# Reading a nanobody interface one side chain at a time

One residue from the end of the target chain sits a tryptophan, the bulkiest side chain in a binding site made largely of strands and dotted with acidic groups. The target is a plasmid maintenance system killer protein from unclassified Opitutae, possibly just one domain of it, and the binder is a nanobody of 126 residues.

The target sequence: MEPYDFALDAEAIHAFTSESGREREKLLQIFDGLARHPFEPGDYSESGLTGREYQVKLQDDLIVTWWVDHAAKEVRIVRLEWA

The starting nanobody: QVQLVESGGGLVQAGGSLRLSCAASGNIRRLYIMGWYRQTPGSQRELVATIILFRSKEAGNTNYVDSVKGRFTISGDNAKNTVYLQMSSLKPEDTAVYYCNLRQRPSGGSPLEDYWGQGTQVTVSS

Predicted complex (target, then binder):
Amino acid sequence: MEPYDFALDAEAIHAFTSESGREREKLLQIFDGLARHPFEPGDYSESGLTGREYQVKLQDDLIVTWWVDHAAKEVRIVRLEWA
Amino acid sequence: QVQLVESGGGLVQAGGSLRLSCAASGNIRRLYIMGWYRQTPGSQRELVATIILFRSKEAGNTNYVDSVKGRFTISGDNAKNTVYLQMSSLKPEDTAVYYCNLRQRPSGGSPLEDYWGQGTQVTVSS
């Protein structure tokens, strides 16, 4: 299976750019892992306003929310939240 | 390592209200997800509502199954590791055993921990 790419939505970009260089490196490794396993479900799912299913994963002190655009082969990161 | 205790179920007439509570104790992490699921005999458990909880700040995102939106509200009290489900405008089809759930991950490489309560019966009569 060819790997997918990942992309960040505007809100996720703002959260990502607010972190230090070391924290951004850790985030990039997490996103790469999501893109390498685009069919694995998260820890639970959410329904968006348009009915789109979002995946949510708990990683240390971070919550990552994404959906997968299989047509574009892209994992779309929509939200990053910290404890 | 985590125990969940539900309360607040019972018998209520259609159109009425109930408030369910679930208190969590044990090794609860800084970040966890709590929620309510329900089940009728012969069916799989259905998600009702979830809430993201943080030990040291206000609760995060909430999510609901469509059939309860506008009628049920999940809320959390992270100081007590407790979640509530306020159920209003109850219908006979809401009759089920309601289960509290807590999900957390001890560390990045660890398996997801998934804890369940014993359930509380909600019965809505016409």

All the structures and binding effects described here come from computer prediction, with no laboratory measurement. Residues are numbered sequentially along each chain, without an antibody numbering scheme. Each variant is compared with the baseline, meaning the best design up to that point.

## The CDR1 and CDR3 loops

What does glutamine in place of Leu31 do? This CDR1 leucine nestles against the target's Leu58, Asp61, Leu62 and Ile63. Predicted affinity falls, and the variant has no reliable docked position. A polar amide is probably a poor partner for such a greasy patch.

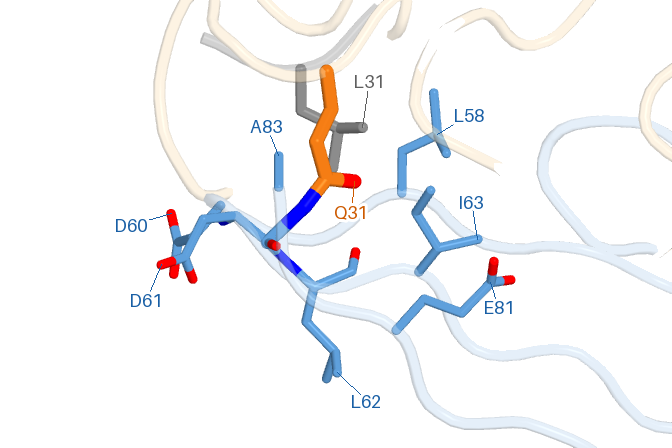
Glutamine in place of Leu31 near the target's Leu58, Asp61, Leu62 and Ile63, with the old side chain gray, the new one orange and target residues blue. Dashes in these pictures mark polar contacts in a single prediction; a bond that most other predictions lack is treated as absent in the text.

How does glutamine fare in place of Arg103? The arginine, in CDR3, makes a hydrogen bond to the backbone of the target's Asp43. The predicted effect is negative, and the binding mode becomes uncertain. Glutamine can still donate hydrogen bonds, but it is shorter and neutral, which may matter beside an acidic residue.

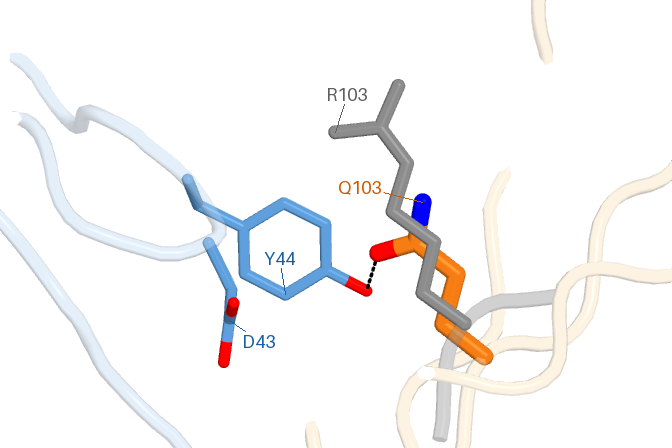
Glutamine in place of Arg103, with the target's Asp43 and Tyr44.

What happens with histidine in place of Gly108? This CDR3 glycine uses its backbone to hydrogen-bond with the target's Asp60. The variant underperforms in silico and lacks a dependable pose. Glycine allows backbone angles that other residues resist, and the loop may rely on them.

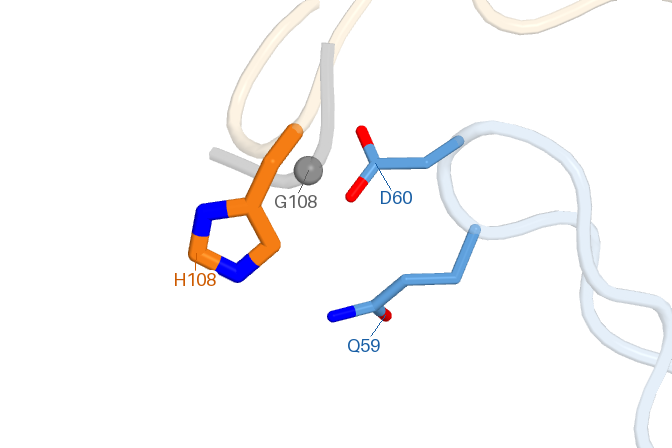
Histidine in place of Gly108, with the target's Gln59 and Asp60.

And alanine in place of Leu112? Further along CDR3, this leucine rests against the target's Asp43. The modelled interaction gets weaker, with no trustworthy arrangement of the two chains. A lone methyl group presumably cannot fill the space that leucine occupies.

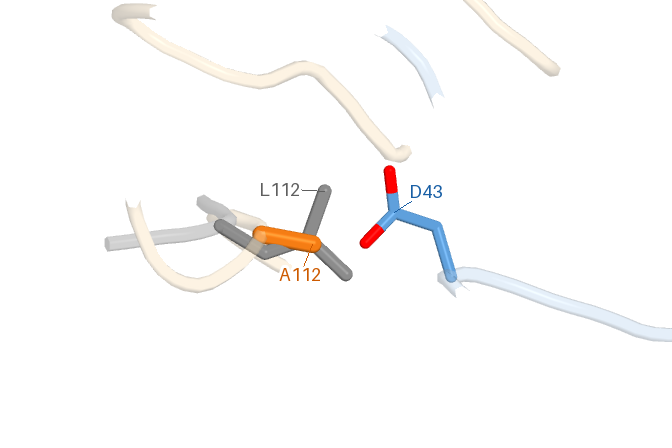
Alanine in place of Leu112, laid onto the baseline pose beside the target's Asp43.

## The target's C-terminus and acidic rim

What comes of alanine in place of Phe54? The CDR2 phenylalanine lies against the target's Ile63, Trp82 and Ala83. Predicted affinity is essentially unchanged, and the baseline stays. The alanine only grazes target Ala83, which binder Leu31 now also touches. Elsewhere, binder Asn61 loses its hydrogen bond to target Glu46, and binder Arg105 comes near the similarly charged target Lys57. The ring seems to add little on balance in this design.

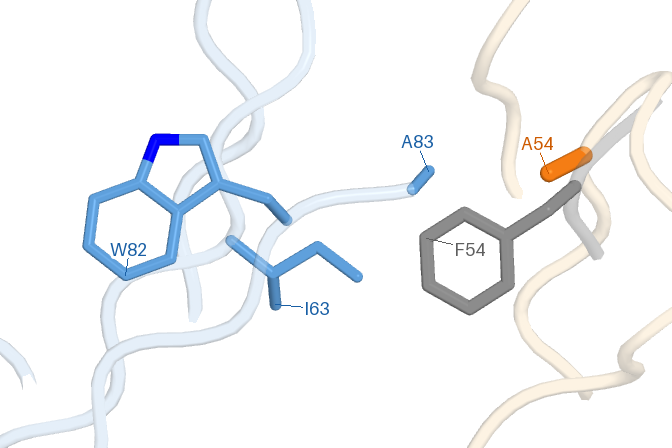
Alanine in place of Phe54, with the target's Ile63, Trp82 and Ala83.

How does the binder respond to tyrosine in place of Arg103? Again the replacement removes the arginine that bonds to the target's Asp43 backbone. This variant is inferior by the score, and its placement is unresolved. Tyrosine, like glutamine, is uncharged, so both results are consistent with a preference for a flexible, positive side chain.

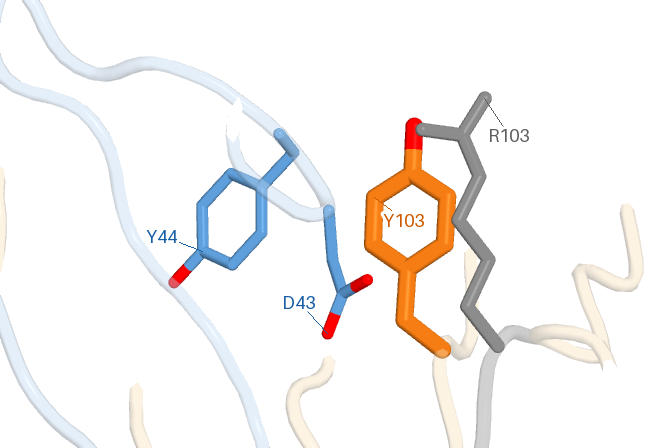
Tyrosine in place of Arg103, with the target's Asp43 and Tyr44.

What about tyrosine in place of Gly108, whose backbone bonds to the target's Asp60? The predicted effect is negative, and no convincing complex emerges. As with histidine, a ring may crowd the loop or alter its shape.

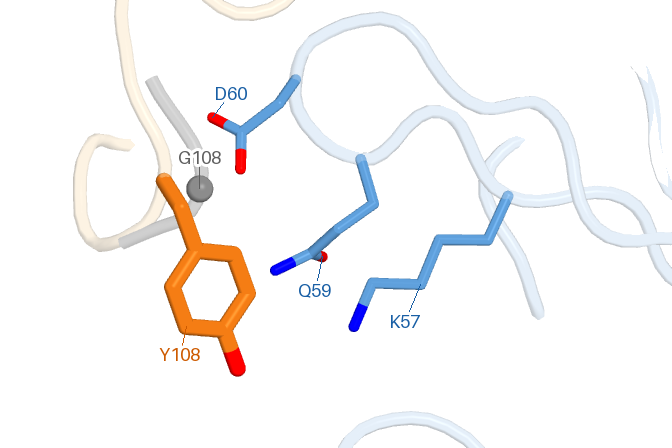
Tyrosine in place of Gly108, laid onto the baseline pose near the target's Lys57, Gln59 and Asp60.

What follows from tyrosine in place of Arg105? This CDR3 arginine forms a salt bridge with the target's Asp43 and a hydrogen bond to the backbone of its Leu58. Predicted affinity drops, leaving the pose in doubt. Tyrosine cannot make the salt bridge and probably struggles to link those two points.

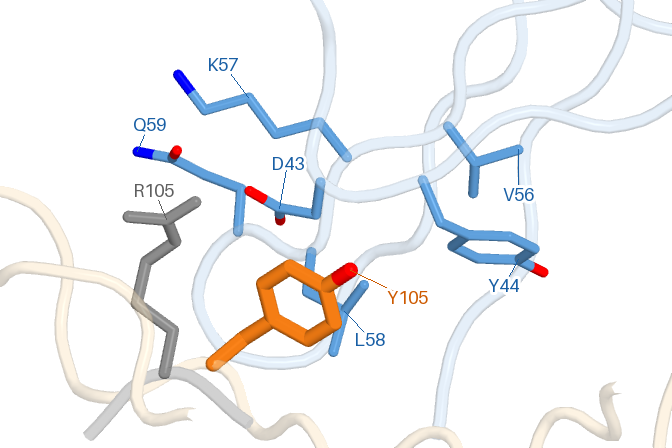
Tyrosine in place of Arg105, laid onto the baseline pose near the target's Asp43, Tyr44 and Leu58.

How does asparagine do in place of Arg30? In CDR1, this arginine pairs with the target's Asp61 in a salt bridge. The modelled interaction weakens, and the nanobody finds no well-defined seat. The short, neutral amide likely lacks both the reach and the charge for that pairing.

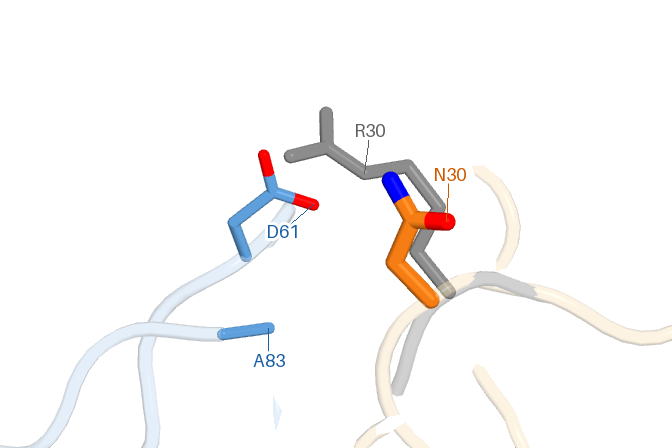
Asparagine in place of Arg30, with the target's Asp61 and Ala83.

## Around the target's Ile63 and Leu58

What is the effect of arginine in place of Ile52? The CDR2 isoleucine touches just the target's Ile63. Predicted affinity rises sharply, and this variant becomes the baseline. The arginine keeps that contact, lies along target Glu81, forms salt bridges with both Glu46 and Glu81, and hydrogen-bonds to Thr65. Its hydrocarbon stem apparently does the isoleucine's job while the charged tip reaches acids that isoleucine cannot engage.

The surroundings adjust too. Binder Leu31, Ile33 and Leu47 gain contacts with target Ala83, Ile63 and Glu46, respectively, while binder Asn61 gives up its hydrogen bond to Glu46.

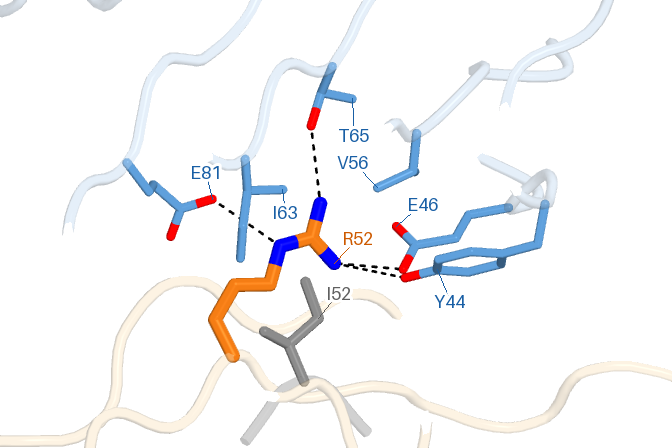
Arginine in place of Ile52, with the target's Glu46, Ile63, Thr65 and Glu81.

With Arg52 carried forward, what does tyrosine do in place of Leu31? The leucine now touches the target's Leu58, Asp61, Leu62, Ile63 and Ala83. The predicted effect is strongly negative, and no credible pose is found. A rigid ring with a polar tip may fit badly where a compact, branched side chain sits well.

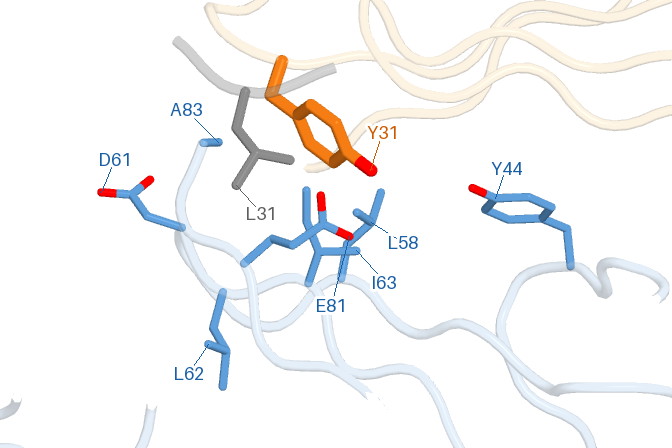
Tyrosine in place of Leu31, with the target's Leu58, Asp61, Leu62, Ile63 and Ala83.

How does glutamine in place of Leu31 play out on this baseline, where the leucine covers that same patch? The variant underperforms by a wide margin in silico, again without a settled binding mode. The salt bridges from Arg52 do not appear to compensate for a polar group on this hydrophobic surface.

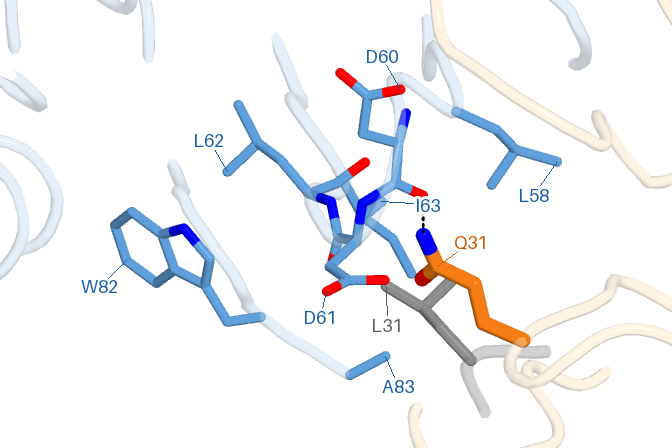
Glutamine in place of Leu31, with the target's Leu58, Asp61, Leu62, Ile63 and Ala83.

What about arginine in place of Leu112, which here contacts the target's Asp43 and Leu58? The modelled interaction gets much weaker, and the docking is unreliable. A nearby aspartate does not guarantee a salt bridge, and this position may call for leucine's shape more than for charge.

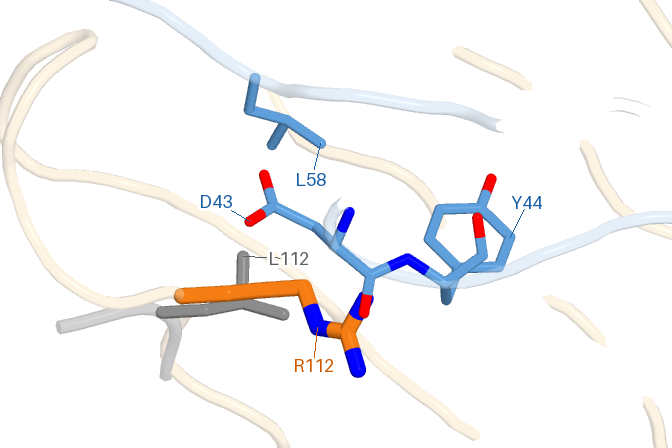
Arginine in place of Leu112, laid onto the baseline pose near the target's Asp43, Tyr44 and Leu58.

What changes with phenylalanine in place of Leu31, the residue spanning the target's patch from Leu58 to Ala83? Predicted affinity falls steeply. The ring touches target Leu58, Ile63 and Ala83 but misses Asp61 and Leu62. Binder Ile33 parts from target Ile63, and binder Leu47 and Thr50 lose their contacts with Glu46, although Arg103 regains a hydrogen bond to the target's Asp43 backbone. Together with glutamine and tyrosine, this suggests that the position needs the right shape as well as a nonpolar side chain.

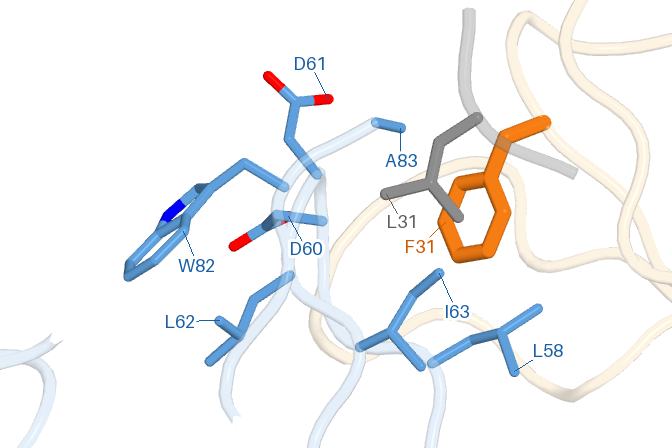
Phenylalanine in place of Leu31, with the target's Leu58, Asp61, Leu62, Ile63 and Ala83.

## From the target's Tyr44 to its Trp82

How does lysine compare in place of Arg103? In the current baseline, the arginine leans on the target's Tyr44. The lysine variant outperforms it in silico and becomes the baseline. Lysine keeps the Tyr44 contact, binder Leu47 shifts from target Glu46 to Tyr44, and binder Asn61 gains a hydrogen bond to Glu81. Meanwhile, binder Leu31 loses touch with target Leu58 and Ala83, and Arg52 approaches the positively charged target Arg79.

These mixed changes do not clearly explain the gain. Unlike glutamine and tyrosine, lysine preserves the charge, and its slimmer tip may let the neighbors settle.

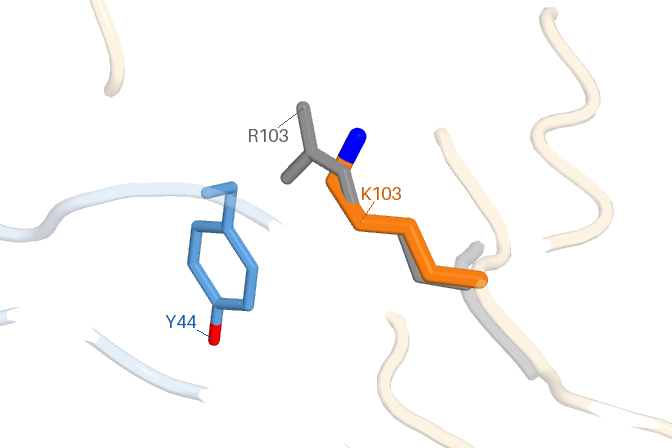
Lysine in place of Arg103, with the target's Tyr44.

What happens with valine in place of Arg52, now that Lys103 is present? The arginine bridges the target's Glu46 and Glu81, hydrogen-bonds to its Tyr44 and rests on its Ile63, with Arg79 close by. The variant is far inferior by the score. Valine retains only the Ile63 contact. Binder Thr50 loses its bond to target Glu46, Leu47 leaves Tyr44, and Asn61 trades its bond to Glu81 for one involving backbone. The missing salt bridges are the likeliest cause.

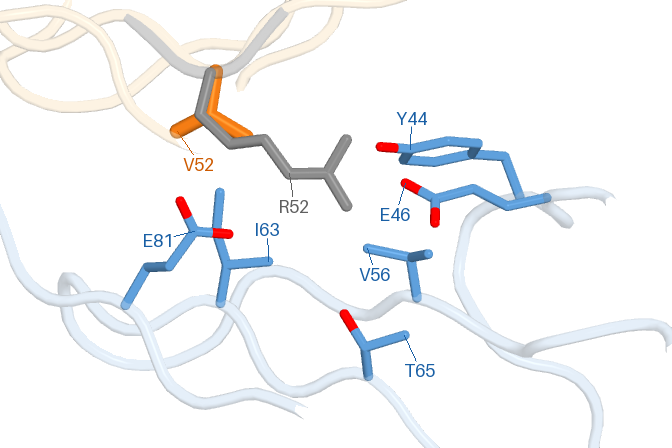
Valine in place of Arg52, with the target's Tyr44, Glu46, Ile63 and Glu81.

And tryptophan in place of Leu112, which sits against the target's Asp43? The predicted effect is heavily negative, with no clear pose. Alanine, arginine and tryptophan all fall short here, which points to a space suited to a medium-sized nonpolar group.

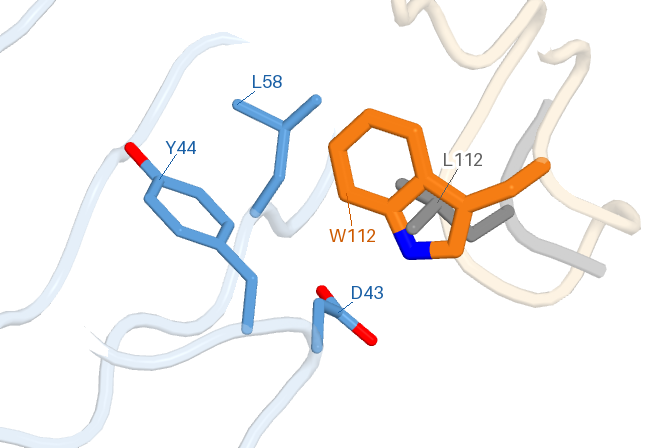
Tryptophan in place of Leu112, with the target's Asp43, Tyr44 and Leu58.

What does isoleucine in place of Arg52 do? This restores the starting residue where arginine engages the target's Tyr44, Glu46, Ile63 and Glu81. The modelled interaction becomes far weaker. Like valine, isoleucine reaches only Ile63. Binder Thr50 again loses target Glu46, and Asn61 keeps just a backbone hydrogen bond with Glu81. Arginine's advantage therefore seems to hold with either lysine or arginine at binder position 103.

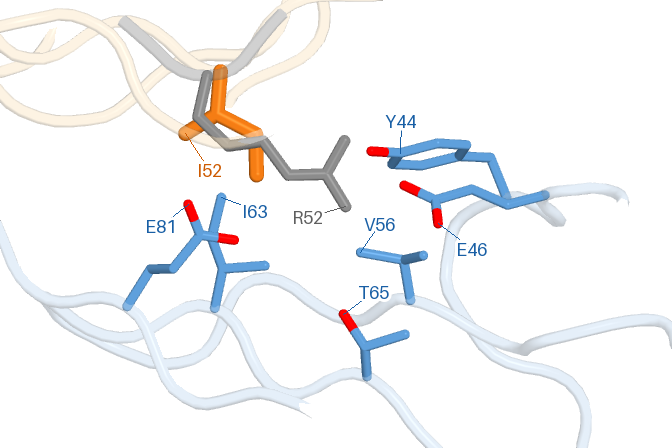
Isoleucine in place of Arg52, with the target's Tyr44, Glu46, Ile63 and Glu81.

How does histidine fare in place of Phe54, which now lies against the target's Trp82 and Ala83? Predicted affinity falls. The histidine hydrogen-bonds to the Trp82 backbone, and binder Lys57 gains a bond to the Ala83 backbone. Since alanine was tolerated on the starting design, lost packing alone is a doubtful explanation. Stripping water from a polar ring may cost more than the new bonds return.

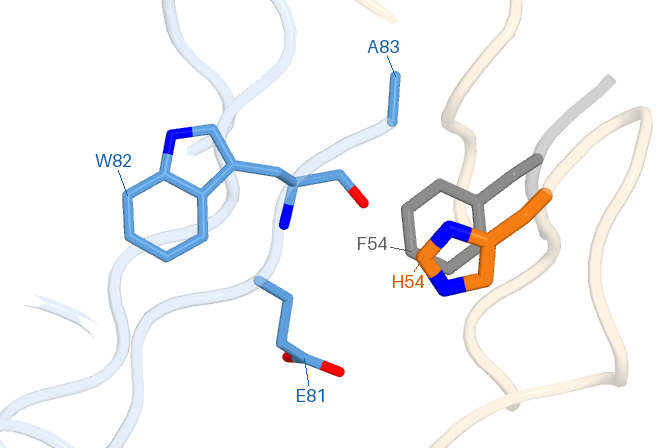
Histidine in place of Phe54, with the target's Glu81, Trp82 and Ala83.

## The whole interface

The best design overall carries arginine in place of Ile52 and lysine in place of Arg103. Its predicted affinity is far above that of the start, and its interface is modelled with confidence.

Its sequence: QVQLVESGGGLVQAGGSLRLSCAASGNIRRLYIMGWYRQTPGSQRELVATIRLFRSKEAGNTNYVDSVKGRFTISGDNAKNTVYLQMSSLKPEDTAVYYCNLKQRPSGGSPLEDYWGQGTQVTVSS

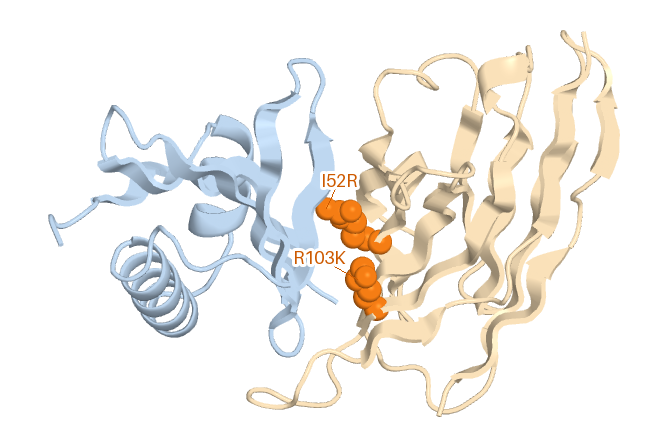
The whole final complex, with the target pale blue, the binder pale orange and the side chains that differ from the start as orange spheres.

The predictions favor positive charges placed precisely against this target's acids. Above all, that means arginine at binder position 52, between target Glu46 and Glu81. They also favor keeping Arg30 opposite target Asp61 and Arg105 opposite Asp43, with lysine at position 103 against the target's Tyr44.

For packing, they prefer leucine at binder position 31, over the target's Leu62 and Ile63, and leucine at 112, beside its Asp43. Glycine suits position 108, where the backbone meets target Asp60. Position 54, next to the target's Trp82, keeps phenylalanine, though alanine does about as well in the starting design.

The replacements to avoid, by these predictions, are short hydrophobic side chains at 52, neutral ones at 30, 103 and 105, polar or aromatic ones at 31, rings at 108 and histidine at 54. At 112, neither shrinking, enlarging nor charging the side chain is expected to help.